Researcher: The surface this binder covers is a face of beta strands and a long neighbouring loop on an HMA domain-containing protein from the grass family, Poaceae. The binder is a nanobody, numbered sequentially along its chain rather than by an antibody scheme.

The target sequence is: MDYRQFYCMTLRMSIDCNGCYQKIRRALLQMQELESHLIDRKHGRVSVWGAFSPQDVAIKIRKRTNRRVEILELREAAGPGGGDEQGAGGGQMPPN

The starting nanobody is: EVQLVESGGGLVQAGGSLRLSCVASGIDEPSYPRAWYRQPPGNERDWVATISDTRHTEADSVKGRFTVSRDNAKNTLYLQMNSLEPEDTATYYCWDRFHFIWGQGTLVTVSS

A model of the two together, with the target as the first chain:
């Protein structure tokens, strides 16, 4: 069982060319604490999922990409070996 | 504006196979991590499978029978369901953890 706290974190980052996109993608893929990422070029956002320290990951991304990083959102998340515990309640379920 | 659309559900006999698809639209990212959940009639939504950049995992109740995969070029997540049992009858949903959205669902009915 993985007992570490997992997060989904969304960062604002400027992504204005394909070279910039590839540099960011390469940096993220080298970070073993990240399970997945999503790079949204249209809105200048990078989302990451994994077991990590949010501030440390944000700093590491800034250093590896030499680009300004702003944390927009941080949410606790389930790890890769289990389901979300919030599936039973709340208003985020699809309409039936 | 991001939308998830599931397809591939239907009626199948026990022991049969189905392949579900989940297409994401409204984003240009070729890699788009997602998960599968299912809701049996009259029951809570249960986790089925998750795929990440490093691994894929399936719930114990379906392990060995179901496999999640993805085709990044088509921005599509798949669920290959083999050896289907009546207990697998449910509406199957695609889930996007980064945008907090669900698809509309696709119904799978497994008959004896």
């Amino acid at each position: 069982m993985d007992y570490r706290q997992f997060y989904c974190m969304t960062l604002r980052m400027s992504i204005d060319c394909n070279g910039c996109y590839q540099k960011i993608r390469r940096a993220l893929l080298q970070m073993q604490e990240l399970e997945s990422h999503l790079i949204d070029r249209k809105h200048g956002r990078v989302s990451v999922w994994g077991a990590f320290s949010p501030q440390d990951v944000a700093i590491k991304i800034r250093k590896r990409t030499n680009r300004r990083v702003e944390i927009l959102e941080l949410r606790e998340a389930a790890g890769p070996g289990g389901g979300d515990e919030q599936g039973a309640g709340g208003g985020q379920m699809p309409p039936n | 504006e991001v939308q998830l659309v599931e397809s591939g559900g239907g009626l199948v006999q026990a022991g049969g196979s189905l392949r579900l698809s989940c297409v994401a639209s409204g984003i240009d990212e070729p890699s788009y991590p997602r998960a599968w959940y299912r809701q049996p009639p009259g029951n809570e939504r249960d986790w089925v499978a998750t795929i990440s950049d490093t691994r894929h995992t399936e719930a114990d109740s379906v392990k060995g029978r179901f496999t999640v995969s993805r085709d990044n070029a088509k921005n599509t997540l798949y669920l290959q369901m083999n050896s289907l049992e009546p207990e697998d009858t449910a509406t199957y949903y695609c889930w996007d953890r980064f945008h907090f959205i669900w698809g509309q669902g696709t119904l799978v009915t497994v008959s004896s």

How do they meet?

Modeller: The nanobody's CDR1 lies by target Leu38, CDR2 by Glu35, and CDR3 over the strands bearing Cys8 and Trp49. Its framework meets the loop running on from target Pro80. All structures and outcomes here are computed from models of the complex, not measured.

Researcher: What happens with E29I in CDR1 and F98L in CDR3?

Modeller: That design is a much poorer predicted binder. Binder Glu29 hydrogen-bonds to target Tyr21 and the Ile39 backbone, which isoleucine's side chain cannot do. Binder Phe98 lies against target Cys8, Ser36 to Leu38, and Ser47 to Trp49. The variant has no reliable placement, so its new contacts are unknown, and the starting nanobody remains the working design.

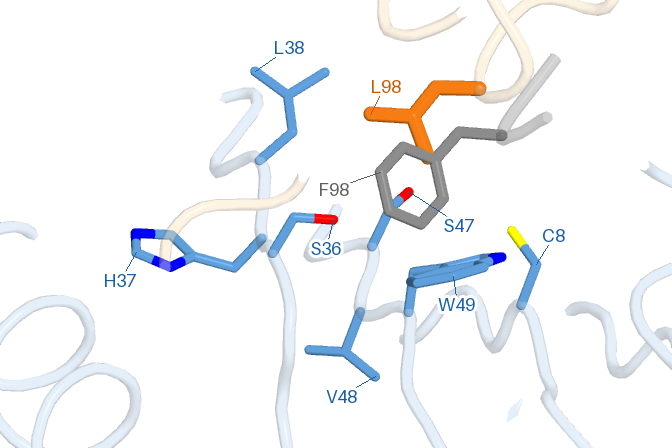
F98L near target Cys8, Leu38 and Trp49, with the old side chain gray, the new one orange and target residues blue. Throughout, dashed lines are the polar contacts of just the one model drawn; only those that persist from model to model count as bonds in the text.

Researcher: And S31T in CDR1 with F98T?

Modeller: Together they are predicted to destabilize the complex severely. Binder Ser31 only grazes target His37 and Leu38, while threonine at 98 replaces a broad ring with a short, polar branch. I suspect the latter, but the substitutions are not separated and the new arrangement is uncertain.

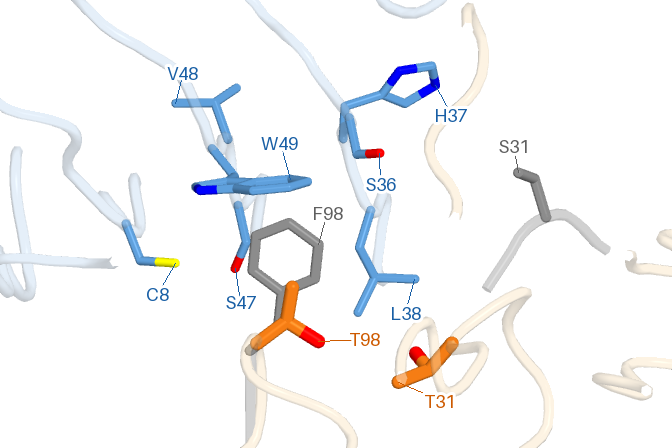
F98T and S31T, overlaid on the earlier pose, with target His37, Leu38 and Trp49.

Researcher: What about F98L alone?

Modeller: It is predicted to be very harmful, even with binder Glu29 intact. No dependable pose emerges. Leucine is hydrophobic but smaller and not flat, so I infer that the patch between target Leu38 and Trp49 needs a matching shape as well as a greasy side chain.

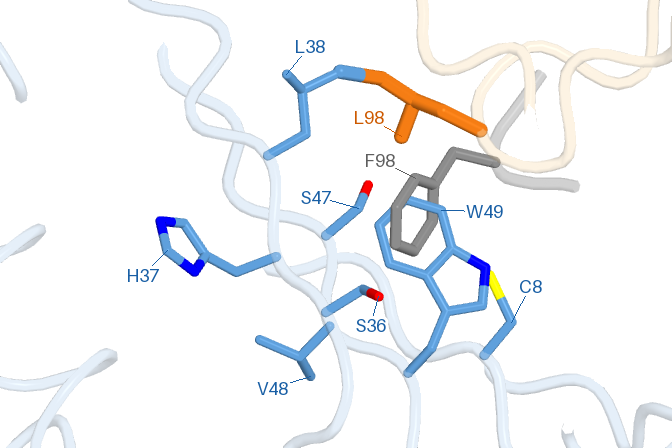
F98L with target Cys8, Leu38, Ser47 and Trp49.

Researcher: Suppose CDR1 takes two aromatics, E29Y and P33W.

Modeller: The result is a poorer predicted binder, with no settled position on the target. Tyrosine may be unable to reproduce the glutamate's hydrogen bonds to target Tyr21 and Ile39. Tryptophan adds considerable bulk where binder Pro33 rests against target Ser36. Either could be responsible.

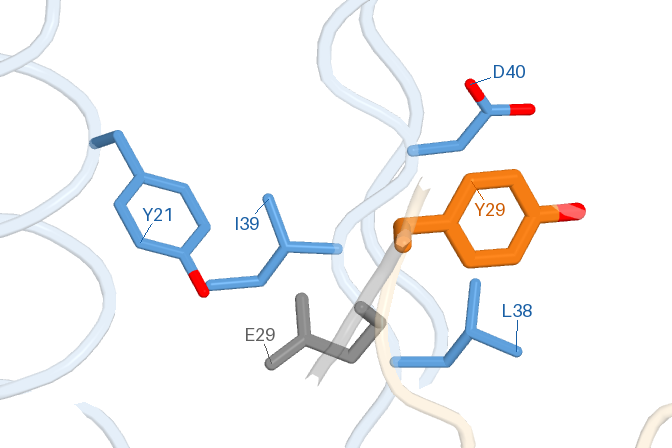
E29Y with target Tyr21, Leu38, Ile39 and Asp40.

Researcher: And E29Y paired with P33S?

Modeller: This pair is predicted to be strongly harmful, again without a trustworthy pose. Besides losing the Glu29 carboxylate, the binder trades the proline beside target Ser36 for a small, more flexible residue. Given tyrosine at 29, serine at 33 fares worse than tryptophan, though no contacts are available to explain why.

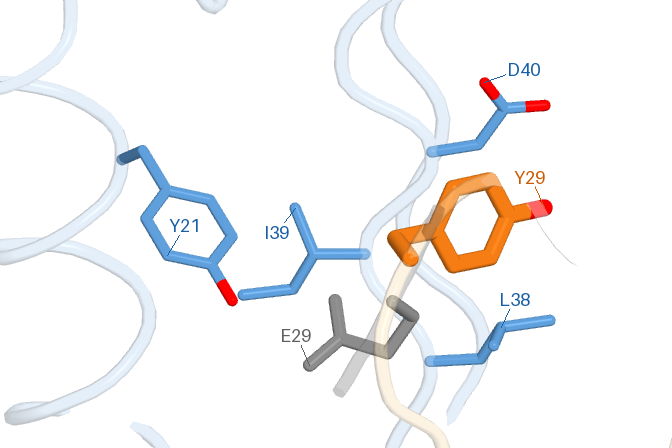
E29Y beside target Tyr21, Leu38 and Ile39.

Researcher: How does F98H fare?

Modeller: It is predicted to destabilize the complex greatly. Histidine keeps a flat ring, but a smaller, more polar one, which plausibly suits target Cys8, Leu38 and Trp49 less well. That is inference, since the variant cannot be placed with confidence.

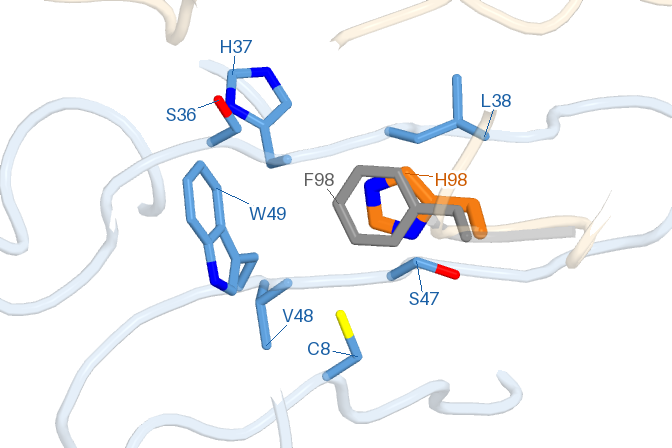
F98H, overlaid on the earlier pose, with target Cys8, Leu38 and Trp49.

Researcher: What about T57N in CDR2 together with F98V?

Modeller: They make a far poorer predicted binder, whose contacts are unresolved. Binder Thr57 hydrogen-bonds to the backbone of target Pro80 and touches Gly81, and asparagine might or might not preserve that. Valine probably covers too little of the strand face under position 98, but neither substitution is isolated.

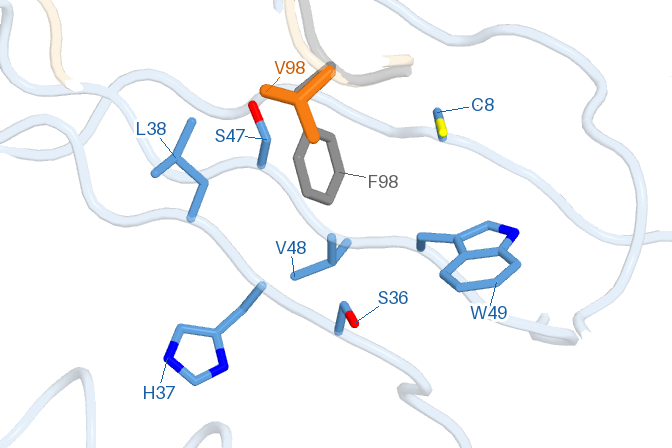
F98V, overlaid on the earlier pose, with target Leu38, Ser47 and Trp49.

Researcher: What do S52G and R55M do in CDR2?

Modeller: They are predicted to be harmful. Binder Ser52 hydrogen-bonds to target Glu35, and binder Arg55 forms a salt bridge with it. Glycine has no hydroxyl and methionine no charge, so the acid presumably loses both partners, although the models give no firm pose to confirm it.

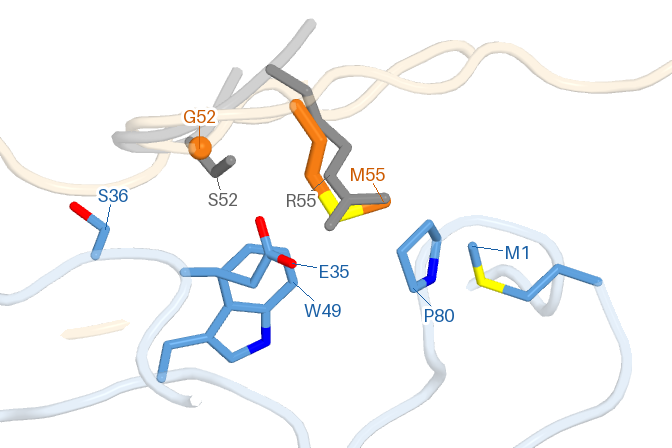
R55M and S52G with target Glu35, Trp49 and Pro80.

Researcher: And D53A in CDR2 with F100Y in CDR3?

Modeller: That combination is predicted to destabilize the complex. Binder Asp53 pairs backbone to backbone with target Glu35 and hydrogen-bonds to His37. Alanine could keep the backbone pairing but has no polar side chain. Tyrosine adds a hydroxyl to the ring lying against target Arg75. With the new pose uncertain, I cannot divide the cost.

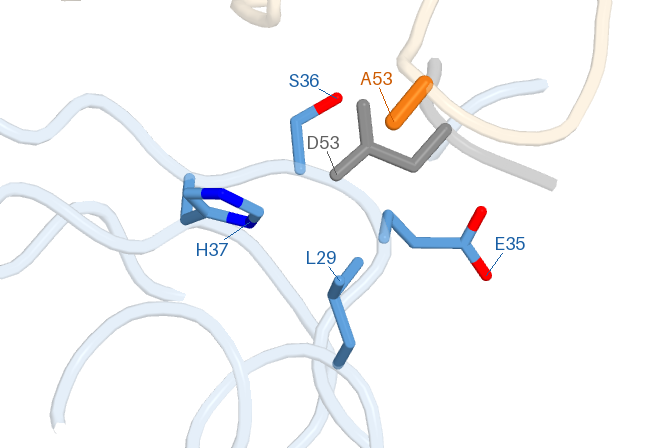
D53A with target Leu29, Glu35, Ser36 and His37.

Researcher: What if CDR3 takes F98R and F100T?

Modeller: Predicted binding is far poorer, and no convincing arrangement appears. Both binder rings are gone. Arginine brings a charge to the largely nonpolar patch around target Leu38 and Trp49, and threonine offers target Arg75 little surface, so both may contribute.

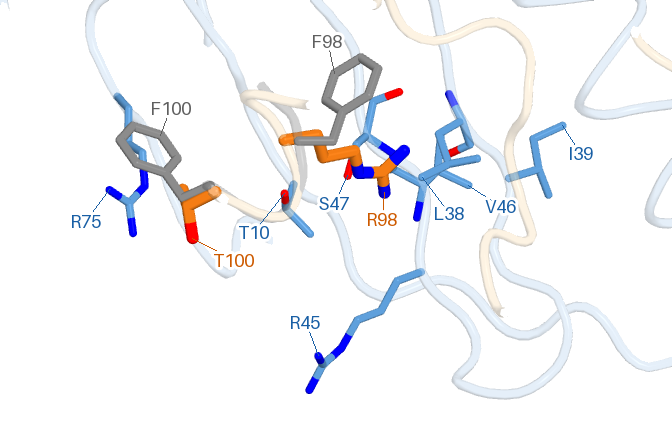
F98R and F100T, overlaid on the earlier pose, with target Leu38, Arg45, Ser47 and Arg75.

Researcher: How about F100N by itself?

Modeller: It is predicted to be very harmful. Binder Phe100 lies against target Arg75, and aromatic rings can stack favorably on arginine. A small amide would probably give up that support, though there is no reliable model of where the asparagine sits.

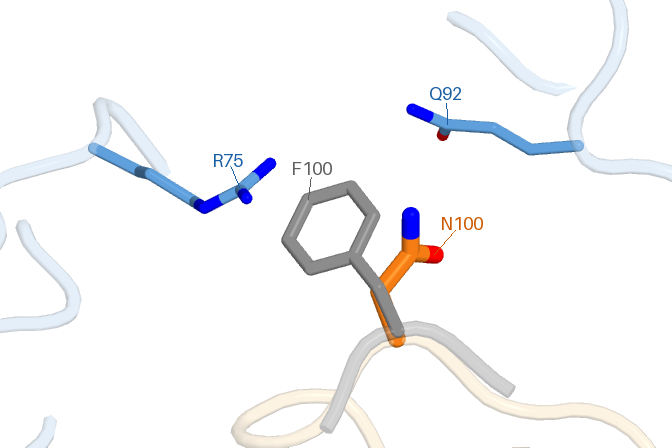
F100N, overlaid on the earlier pose, with target Arg75 and Gln92.

Researcher: And P33E with D53I?

Modeller: This design is a poorer predicted binder, with undetermined contacts. Glutamate replaces the proline by target Ser36, perhaps bringing a like charge near target Glu35. Isoleucine's side chain cannot hydrogen-bond to target His37 as aspartate can. Either explanation is possible.

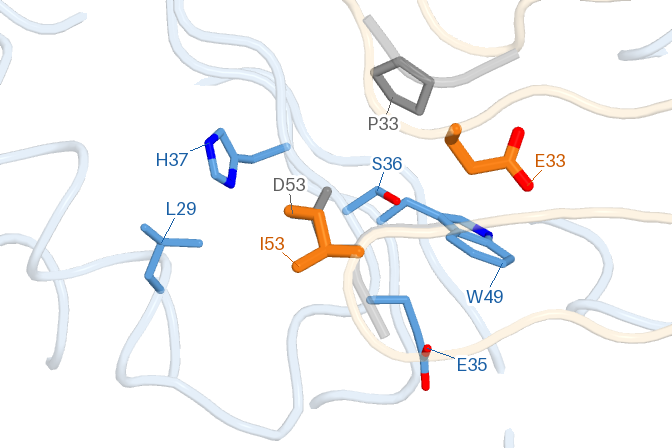
D53I and P33E with target Glu35, Ser36, His37 and Trp49.

Researcher: What does F98Y do?

Modeller: It is predicted to destabilize the complex severely, leaving no credible pose. Tyrosine differs only by a hydroxyl, so the space among target Cys8, Leu38, Ser47 and Trp49 may have no room, or no partner, for a polar tip.

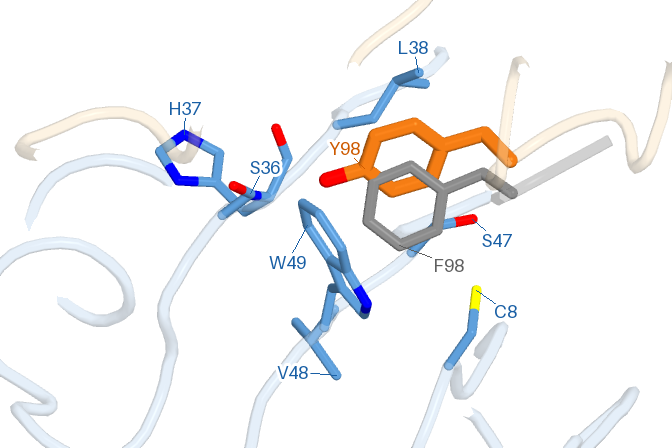
F98Y with target Cys8, Leu38, Ser47 and Trp49.

Researcher: And F98M?

Modeller: Methionine gives a much poorer predicted binder, also without a clear placement. It is nonpolar and adaptable, but presumably cannot reproduce the rigid, flat surface that phenylalanine presents to the target strands. Nothing so far is carried forward.

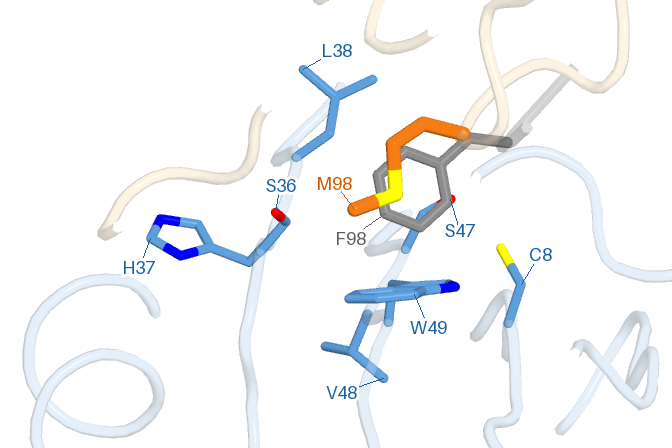
F98M with target Cys8, Leu38 and Trp49.

Researcher: What happens with T57Y in CDR2?

Modeller: It is predicted to stabilize the complex greatly, and this becomes the working design. Threonine hydrogen-bonds to the backbone of target Pro80. Tyrosine gives that up, but rests against Pro80 and reaches target Glu35 with a hydrogen bond. Binder Trp47 also gains contact with Pro80.

There are losses: binder Ser52 leaves target Trp49, Asp53 loses its backbone bond to target Ser36, and Thr54 its bond to target Glu35. I infer that bridging the loop and the strand outweighs them.

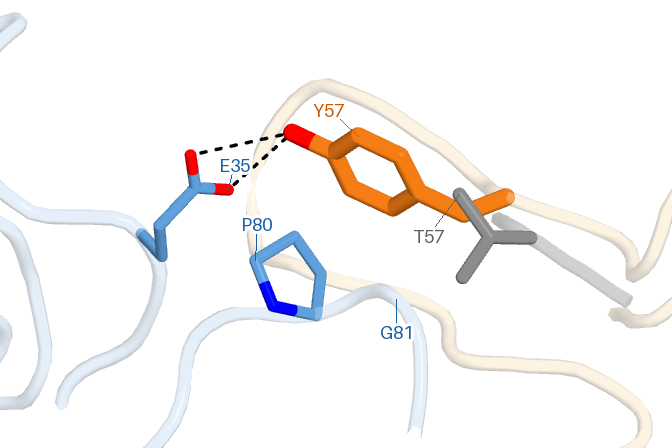
T57Y with target Glu35, Pro80 and Gly81.

Researcher: On that background, what about P33N and D53L?

Modeller: They are predicted to be harmful and are not kept. Binder Pro33 has no steady contact in the working design, whereas asparagine hydrogen-bonds to target Ser36 and touches Trp49, and CDR1 gains contacts elsewhere. Leucine at 53 retains only the backbone pairing with target Glu35, losing the His37 hydrogen bond and the packing against Leu29, Glu35 and Ser36.

Binder Trp47, Thr50 and Arg97 also shed contacts. The losses seem to outweigh the gains, but neither substitution is isolated.

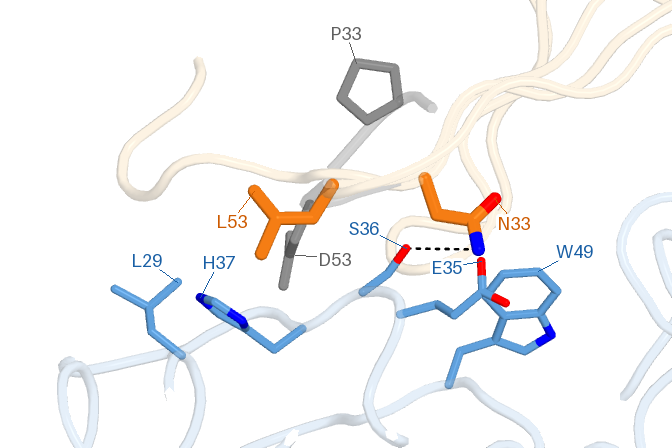
D53L and P33N with target Leu29, Glu35, Ser36, His37 and Trp49.

Researcher: And F98I in the working design?

Modeller: It makes a poorer predicted binder, so phenylalanine stays. Isoleucine reaches only target Leu38 and Ser47, losing Cys8, Ser36, His37, Val48 and Trp49, while binder Arg97 also parts from Cys8. This supports the idea that the ring spans a patch which a compact branched side chain only partly covers.

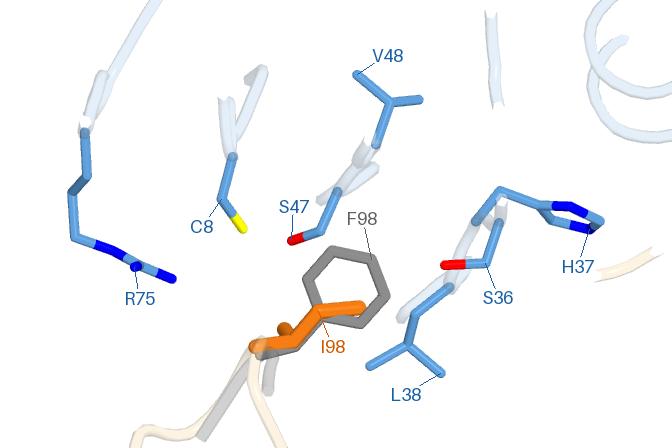
F98I with target Cys8, Leu38, Ser47 and Arg75.

Researcher: What about T54R and H56I in CDR2?

Modeller: The pair is predicted to be helpful and joins the working design. Binder Thr54 only brushes target Glu35. Arginine hydrogen-bonds to the backbone of target Leu28, Leu29, Met31 and Leu34, and lies against Leu29, Gln32 and Glu35. A helix ends here, and its exposed carbonyls would suit a positively charged hydrogen-bond donor.

Binder Tyr57 also gains packing against target Glu35. Position 56 has no steady contact before or after, so arginine is the likelier cause, but an indirect effect of isoleucine cannot be excluded.

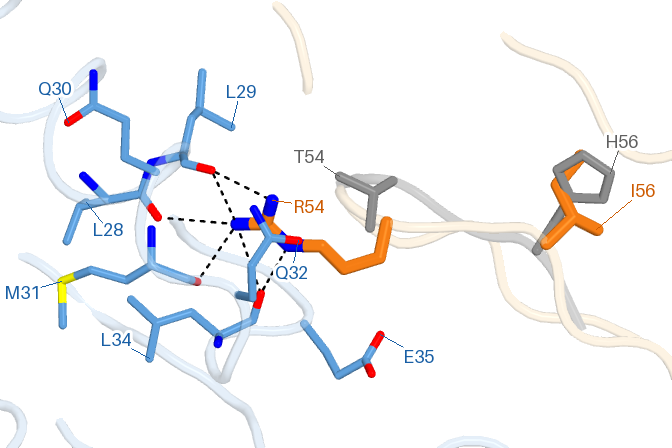
T54R and H56I with target Leu28, Leu29, Met31, Gln32, Leu34 and Glu35.

Researcher: Which design is best overall?

Modeller: The one carrying T54R, H56I and T57Y. It is a far better predicted binder than the start, though its modelled interface is only moderately certain.

Its sequence is: EVQLVESGGGLVQAGGSLRLSCVASGIDEPSYPRAWYRQPPGNERDWVATISDRRIYEADSVKGRFTVSRDNAKNTLYLQMNSLEPEDTATYYCWDRFHFIWGQGTLVTVSS

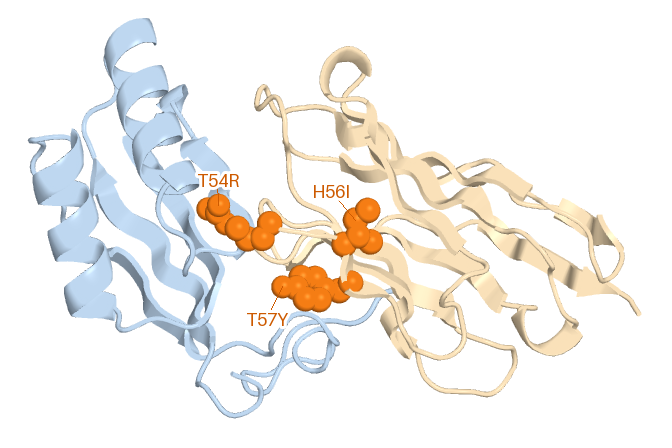
The whole final complex, with the target pale blue, the binder pale orange and side chains that differ from the start as orange spheres.

Researcher: So what does this target want from a binder?

Modeller: The predictions favor phenylalanine at binder position 98, spread across target Cys8, Leu38 and Trp49. Leucine, isoleucine, methionine, histidine and tyrosine each fall short there. They also favor phenylalanine over asparagine at 100, although its neighbours shift from target Arg75 to Glu85 and Gly91 in the final model.

Around target Glu35, they favor hydrogen-bonding side chains in CDR2: serine at 52 and especially tyrosine at 57, whose ring also meets target Pro80. Arginine at 54 appears to suit the nearby helix end, on evidence shared with H56I. Aspartate at 53, facing target His37, and glutamate at 29, facing target Tyr21, look worth keeping, though they are only ever replaced alongside another residue.

What the predictions discourage is shrinking or adding polarity to the ring at 98, and, less certainly, swapping the surrounding polar contacts for nonpolar side chains.